Mutating a nanobody against an Actinoplanes response regulator

The target was a response regulator from Actinoplanes: MADILVAENVLDLQDVLRRLFQRARHEVRVTGNGTDTLEQALEQAPDLLVMNPALPEIDGLEVCRRLRADLRTRDVPILILSVHQYPAEKDAARQAGADEYLGKPFHPAELLSRARVLLARNTG

The starting binder was this nanobody, numbered sequentially rather than by an antibody scheme: EVQLVESGGGLVQAGGSLRLSCAASGSTSNSLVMRWYRQAPGKQRELVASISIFGELNYVDSVKGRFTISRDNAENTLYLQMNSLKPEDTAVYYCWDLGLSLSSDDYWGQGTQVTVSS

The predicted pose of the binder on its target:
Amino acid sequence: MADILVAENVLDLQDVLRRLFQRARHEVRVTGNGTDTLEQALEQAPDLLVMNPALPEIDGLEVCRRLRADLRTRDVPILILSVHQYPAEKDAARQAGADEYLGKPFHPAELLSRARVLLARNTG
Amino acid sequence: EVQLVESGGGLVQAGGSLRLSCAASGSTSNSLVMRWYRQAPGKQRELVASISIFGELNYVDSVKGRFTISRDNAENTLYLQMNSLKPEDTAVYYCWDLGLSLSSDDYWGQGTQVTVSS
């Protein structure tokens, strides 16, 4: 149904995220660092980016800024998944262009629900 | 703080069986992947078995056919059924949880000792 890009460097979690969205009938691409995330998003804009802000190479907030600066990707919904829940970090993510911020650990149903809301923005 | 508590170990003769249990002493809401590891004296901690939220089971070759990992979803308790035990299975057994490993610096429990005598 949708094309979801998952940017997560912890392989166990990357696999869980990929499979959660695949079982929800989405097509999923996975990346493990900011460089590959930027490359894949710019080559084909995903319908949703789910991203660890602490990616190797190019960090996730910088990925957000670059995607917002490019016409091909500036409207891509971005959901940040982070172990940090401090207000300053949530604010920094929002300022970089993220649309949602969800903590780790997370409930799978909550992740899927927030992703569904973000995906629906492009149909209304 | 959430801690993992392993139990069910003991001394058993070769060929015998044991059932290990692991429970969390707190919130258990994020058991996406759970595993058993073991550590023999003087060796590094090694993976034994893994179970995912999707029901997939993985085992190290040396225990396939002898050990069975399972989880009680209602109680969120992890089990390891160990059959046909061998002296080389002697180790401290630890459970592991993906969610705790991501969010806590101290996510290992004390483990439970398994000793298999010949």

All structures and outcomes came from computing and comparing predicted complexes, and none was measured.

The first mutant put isoleucine in place of the binder's Val33, a CDR1 residue that only grazed target Val16. It was classified as affinity-enhancing in the prediction and became the best design so far. Ile33 rested against target Asp12 and Val16, suggesting that its extra carbon filled a small gap.

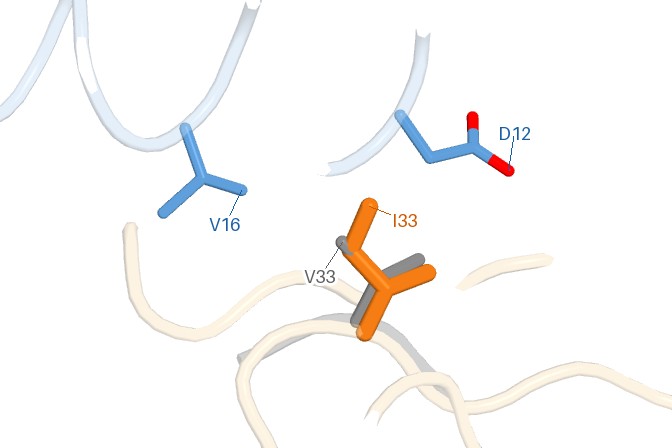
Isoleucine (new, orange) in place of Val33 (old, gray), with target Asp12 and Val16 (blue). Dashes in these pictures mark polar contacts in a single prediction; some don't hold up in repeat predictions, and the text doesn't count them.

Next came tyrosine in place of Leu32, which touched target Val16, Phe106 and Pro108, and aspartate in place of CDR2's Glu56, which formed a salt bridge with target Arg19. The pair was a predicted gain for binding and was kept. Tyr32 retained leucine's contacts, reached target Pro105 and hydrogen-bonded to the Phe106 backbone, while Asp56 preserved the bridge. In CDR3, Leu102 shifted from target Val10 to Leu13. The ring may have helped, but neither mutation was tested alone.

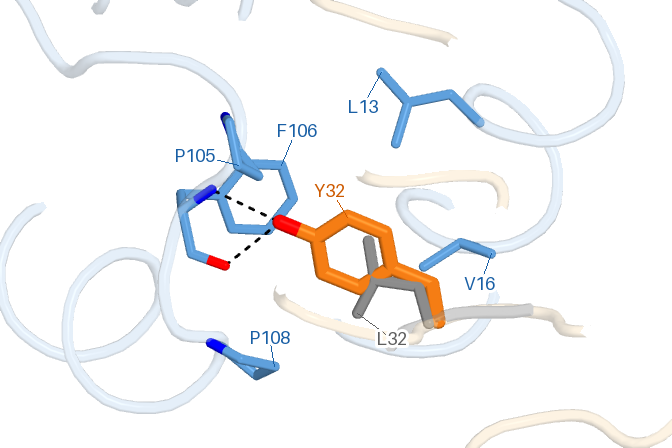
Tyrosine in place of Leu32, with target Val16, Pro105, Phe106 and Pro108.

Binder Asn30 lay against target Pro105 and hydrogen-bonded to His107, while binder Arg35 formed a salt bridge with target Asp12. Given methionine in place of Asn30 and glutamate in place of Arg35, the nanobody was expected to bind far worse, and both were discarded. No reliable pose emerged. Glutamate could have repelled Asp12, though methionine's share was unknown.

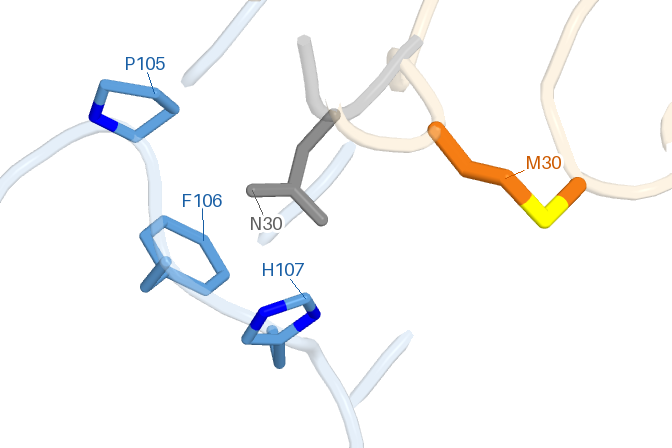
Methionine in place of Asn30, overlaid on the earlier pose, with target Pro105, Phe106 and His107.

Another mutant had asparagine in place of Phe54, which covered target Val16, Arg19, Leu20 and Arg23, and arginine in place of Gly99, which skimmed target Pro105. These changes greatly decreased predicted affinity and were dropped. The binder could not be placed with confidence. Asparagine may have covered that helical surface poorly, or arginine may have crowded the proline.

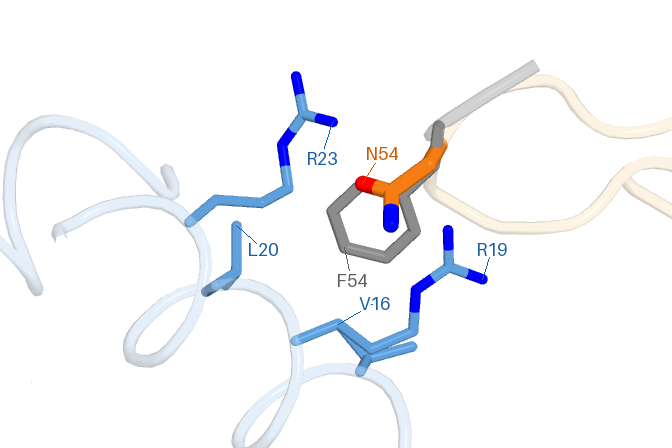
Asparagine in place of Phe54, overlaid on the earlier pose, with target Val16, Arg19, Leu20 and Arg23.

Glutamate went in place of Tyr32, which spanned target Val16 and the Pro105 loop, and asparagine in place of Arg35, the partner of target Asp12. This appeared to impair modelled binding severely and was not kept. The pose was uncertain, plausibly because a charge faced a nonpolar patch just as a salt bridge was removed.

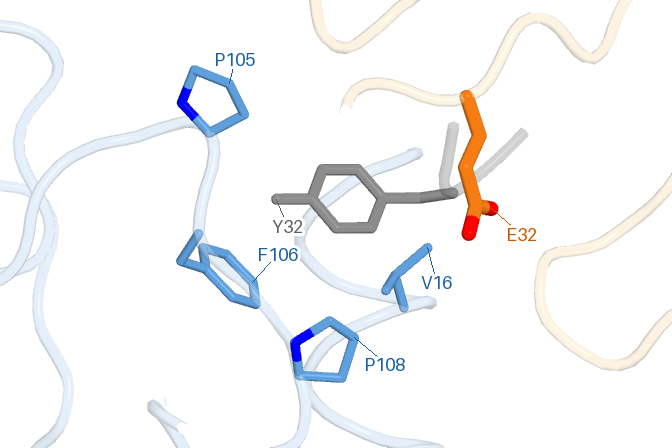
Glutamate in place of Tyr32, overlaid on the earlier pose, with target Val16, Pro105, Phe106 and Pro108.

The following mutant combined valine in place of Asn30, asparagine in place of Ser52, methionine in place of Ile53 and serine in place of Gly99. Asn30 had hydrogen-bonded to target His107, Ser52 had no stable contact, and Ile53 and Gly99 merely brushed target Pro108 and Pro105, respectively. Its predicted classification was affinity-enhancing, and all four were carried forward.

Val30 now met target His107 and Pro108, Met53 lay on Leu20 and Pro108, Ser99 settled against Pro105, and Asn52 grazed Arg19. Binder Leu98 also picked up target Leu13. Closer packing probably outweighed the lost hydrogen bond, although no single mutation could be credited.

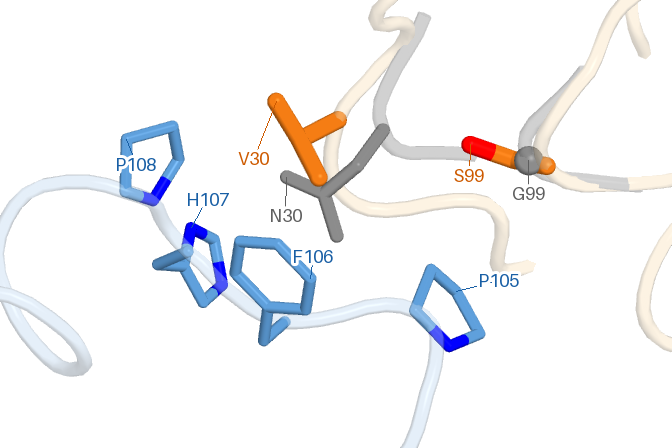
Valine in place of Asn30 and serine in place of Gly99, with target Pro105, His107 and Pro108.

Arginine was then put in place of Tyr32, proline in place of Ile33, asparagine in place of Arg35 and glycine in place of Phe54. Together the old residues had engaged the target from Asp12 to Arg23 and around Phe106. The result was a heavy loss for predicted binding and was set aside. No trustworthy pose remained, presumably because so many contacting side chains changed character at once.

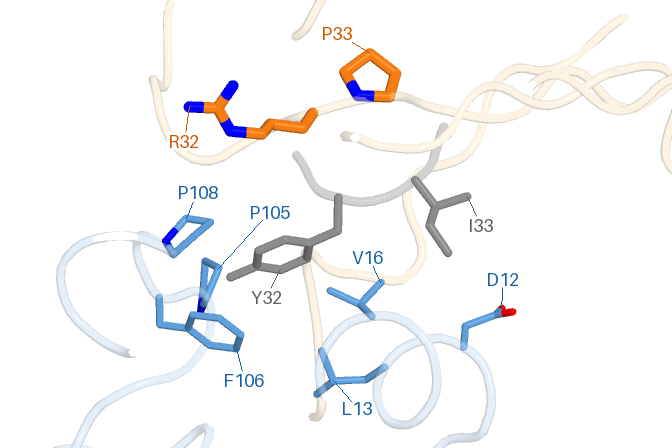
Arginine in place of Tyr32 and proline in place of Ile33, overlaid on the earlier pose, with target Asp12, Val16 and Phe106.

In CDR3, Leu98 touched target Asp12 and Leu13, and Leu102 also touched Leu13. With tryptophan in place of Leu98 and valine in place of Leu102, the binder was predicted to bind much worse, so both leucines stayed. Its placement was unreliable. Tryptophan may have been too bulky, or valine too short.

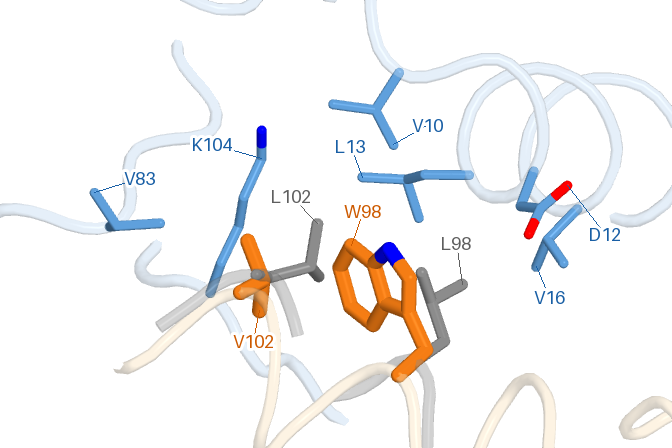
Tryptophan in place of Leu98 and valine in place of Leu102, with target Val10, Asp12 and Leu13.

Phenylalanine in place of that same Leu98 came with asparagine in place of Ser99, a neighbor of target Pro105. The changes sharply decreased computed affinity and were rejected. Phe98 added target Val10 and Asn99 still met Pro105, but binder Leu102 left target Leu13 for Pro105. Larger side chains perhaps rearranged CDR3, though the contacts hardly explained so large a loss.

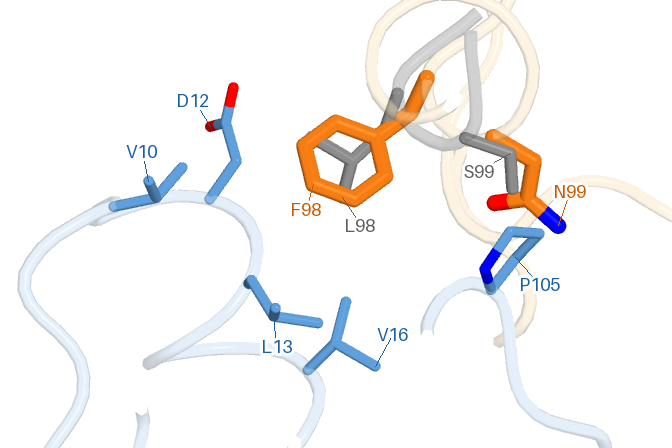
Phenylalanine in place of Leu98 and asparagine in place of Ser99, with target Val10, Asp12, Leu13 and Pro105.

Glycine was tried in place of Val30, which touched target His107 and Pro108, with leucine in place of Tyr32, which bonded to the target's Phe106 backbone. This appeared to impair predicted binding greatly, and neither was retained. Gly30 made no lasting contact, and Leu32 reached only target Val16 and Pro108, so the hold on the target's loop probably loosened.

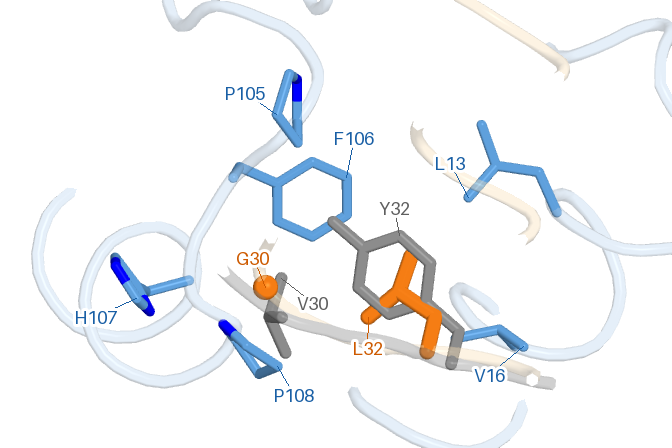
Leucine in place of Tyr32 and glycine in place of Val30, with target Val16, Phe106, His107 and Pro108.

The next mutant carried tyrosine in place of CDR1's Ser31 and isoleucine in place of CDR2's Leu57, positions without consistent target contact. The prediction classed it as affinity-enhancing, making it the best design so far. Neither new residue steadily touched the target, although binder Val30 gained target Pro105. A shift in loop shape was possible, but the contacts left the gain largely unexplained.

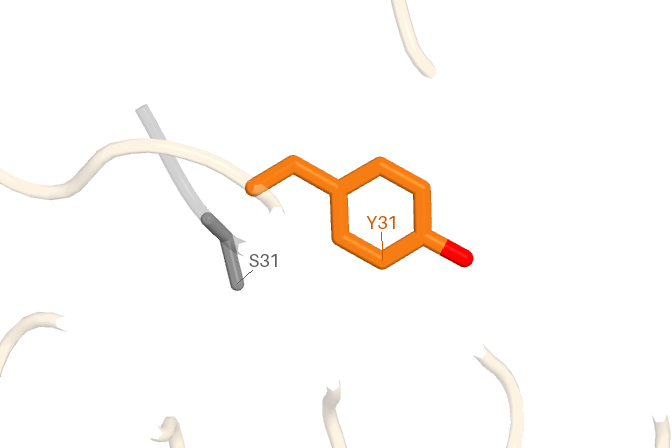
Tyrosine in place of Ser31, with no target residue near enough to draw.

Histidine in place of Arg35 and proline in place of Asp56 altered the salt-bridge partners of target Asp12 and Arg19, respectively. They amounted to a large loss for modelled binding and were abandoned. No dependable pose was found. Histidine is mostly neutral and proline uncharged, so both bridges were probably lost.

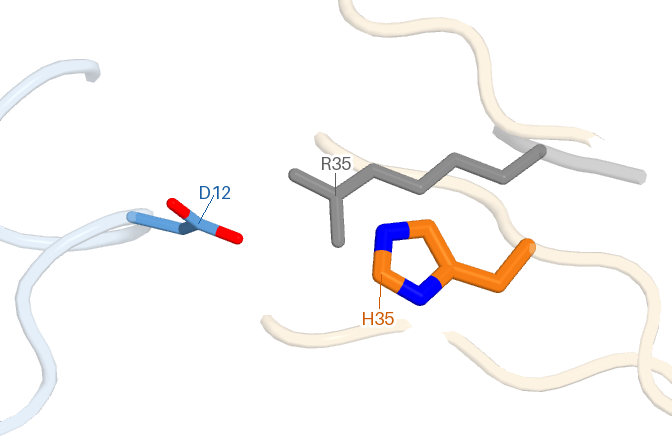
Histidine in place of Arg35, with target Asp12.

The binder then received phenylalanine in place of both Val30 and Tyr32, valine in place of Ile33 and leucine in place of Met53. The first two had lined the target's Pro105 loop, Ile33 had met Asp12 and Val16, and Met53 had reached Leu20 and Pro108. It was expected to bind far worse and went no further.

Phe30 found no stable contact, Phe32 lost target Pro105 and the backbone hydrogen bond, Val33 only skimmed its partners, and Leu53 moved to target Val16. Even similar side chains seemed to fit less well, though their separate costs were unknown.

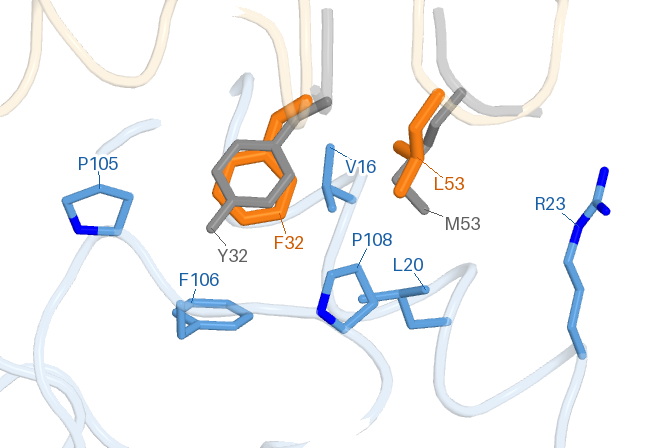
Phenylalanine in place of Tyr32 and leucine in place of Met53, with target Val16, Leu20, Phe106 and Pro108.

Leucine in place of Arg35, the partner of target Asp12, was tried alone. The change greatly decreased predicted affinity, so arginine stayed. No convincing pose formed. This mutant isolated the importance of Arg35, most likely for its salt bridge, which a nonpolar side chain cannot make.

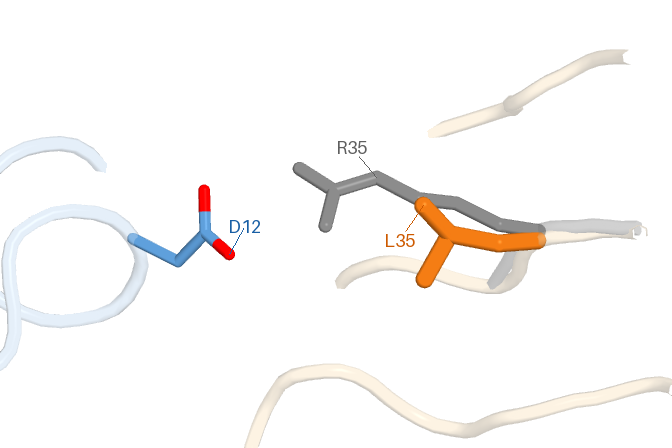
Leucine in place of Arg35, overlaid on the earlier pose, with target Asp12.

Tyrosine in place of Arg35 and phenylalanine in place of Leu98 changed residues that both contacted target Asp12. Together they appeared to impair computed binding severely and were dropped. Tyr35 hydrogen-bonded to Asp12, Phe98 touched target Val10, Asp12 and Leu13, and binder Leu102 took over from Ser99 at target Pro105. A neutral hydrogen bond may have been a poor substitute for the salt bridge, but Phe98 could also have contributed.

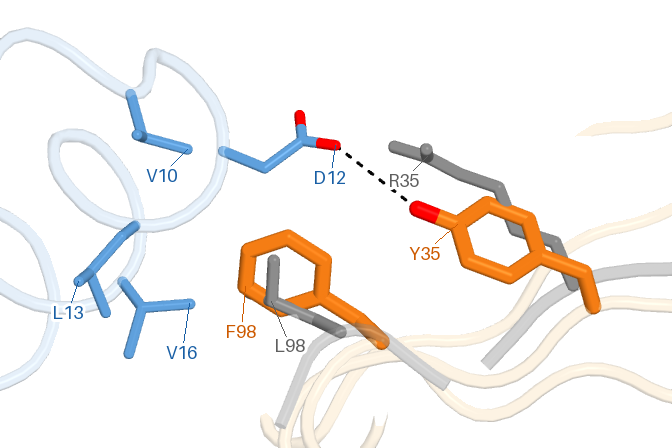
Phenylalanine in place of Leu98 and tyrosine in place of Arg35, with target Val10, Asp12 and Leu13.

Arginine went in place of Val30 and lysine in place of Tyr32, both of which had rested on target Pro105 and Phe106. The mutant was classified as strongly affinity-reducing in the prediction and discarded. Its pose was unresolved, perhaps because long, charged side chains suited this largely nonpolar surface poorly.

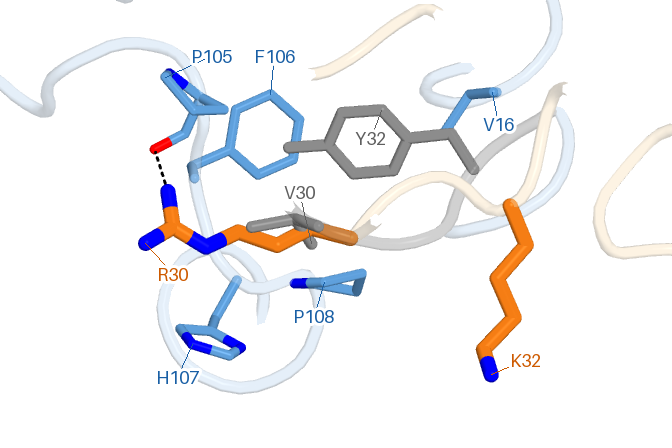
Arginine in place of Val30 and lysine in place of Tyr32, overlaid on the earlier pose, with target Pro105, Phe106 and His107.

Lysine in place of Tyr32, beside target Phe106, was also paired with tryptophan in place of Phe54, which lay along the target helix bearing Leu20. This was a major loss for expected binding and was not adopted. No credible pose emerged. Lysine could have been enough to cause the loss, leaving tryptophan's effect open.

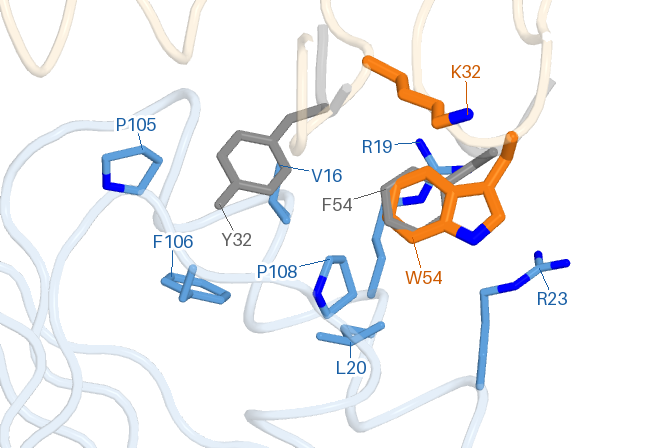
Tryptophan in place of Phe54 and lysine in place of Tyr32, overlaid on the earlier pose, with target Val16, Leu20 and Phe106.

The best design overall, predicted to bind far better than the start, carried the new residues Val30, Tyr31, Tyr32, Ile33, Asn52, Met53, Asp56, Ile57 and Ser99: EVQLVESGGGLVQAGGSLRLSCAASGSTSVYYIMRWYRQAPGKQRELVASINMFGDINYVDSVKGRFTISRDNAENTLYLQMNSLKPEDTAVYYCWDLSLSLSSDDYWGQGTQVTVSS

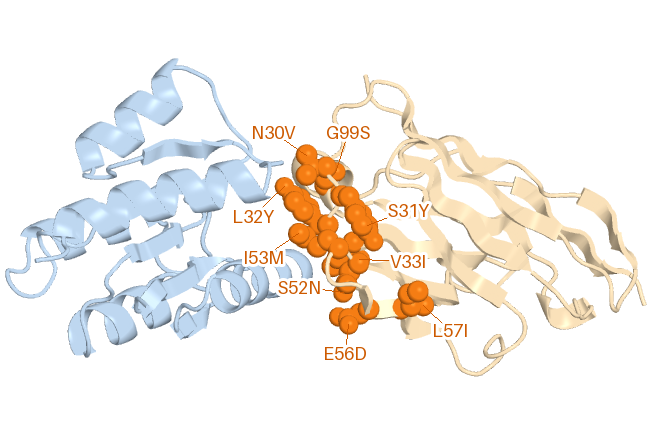
The final complex, with the target pale blue, the binder pale orange and the mutated side chains as orange spheres.

The predictions favored a binder that combined close nonpolar packing with matched charges. In CDR1, that meant Arg35 opposite target Asp12, Ile33 against target Val16, and Tyr32, with a ring for packing and a hydroxyl able to bond to the target's Phe106 backbone. In CDR2, it meant aromatic Phe54 along the target helix, flexible Met53 between target Leu20 and Pro108, and an acidic residue at 56 facing target Arg19. Compact Val30 and Ser99 bordered target Pro105, while leucines at 98 and 102 covered target Asp12 and Leu13.

The predictions disfavored replacing the binder's Arg35, putting a charge at 32, shrinking Phe54 or placing an aromatic ring at 98. Only the preferences for Ile33 and Arg35 rested on single mutations, and the rest were inferred from combinations.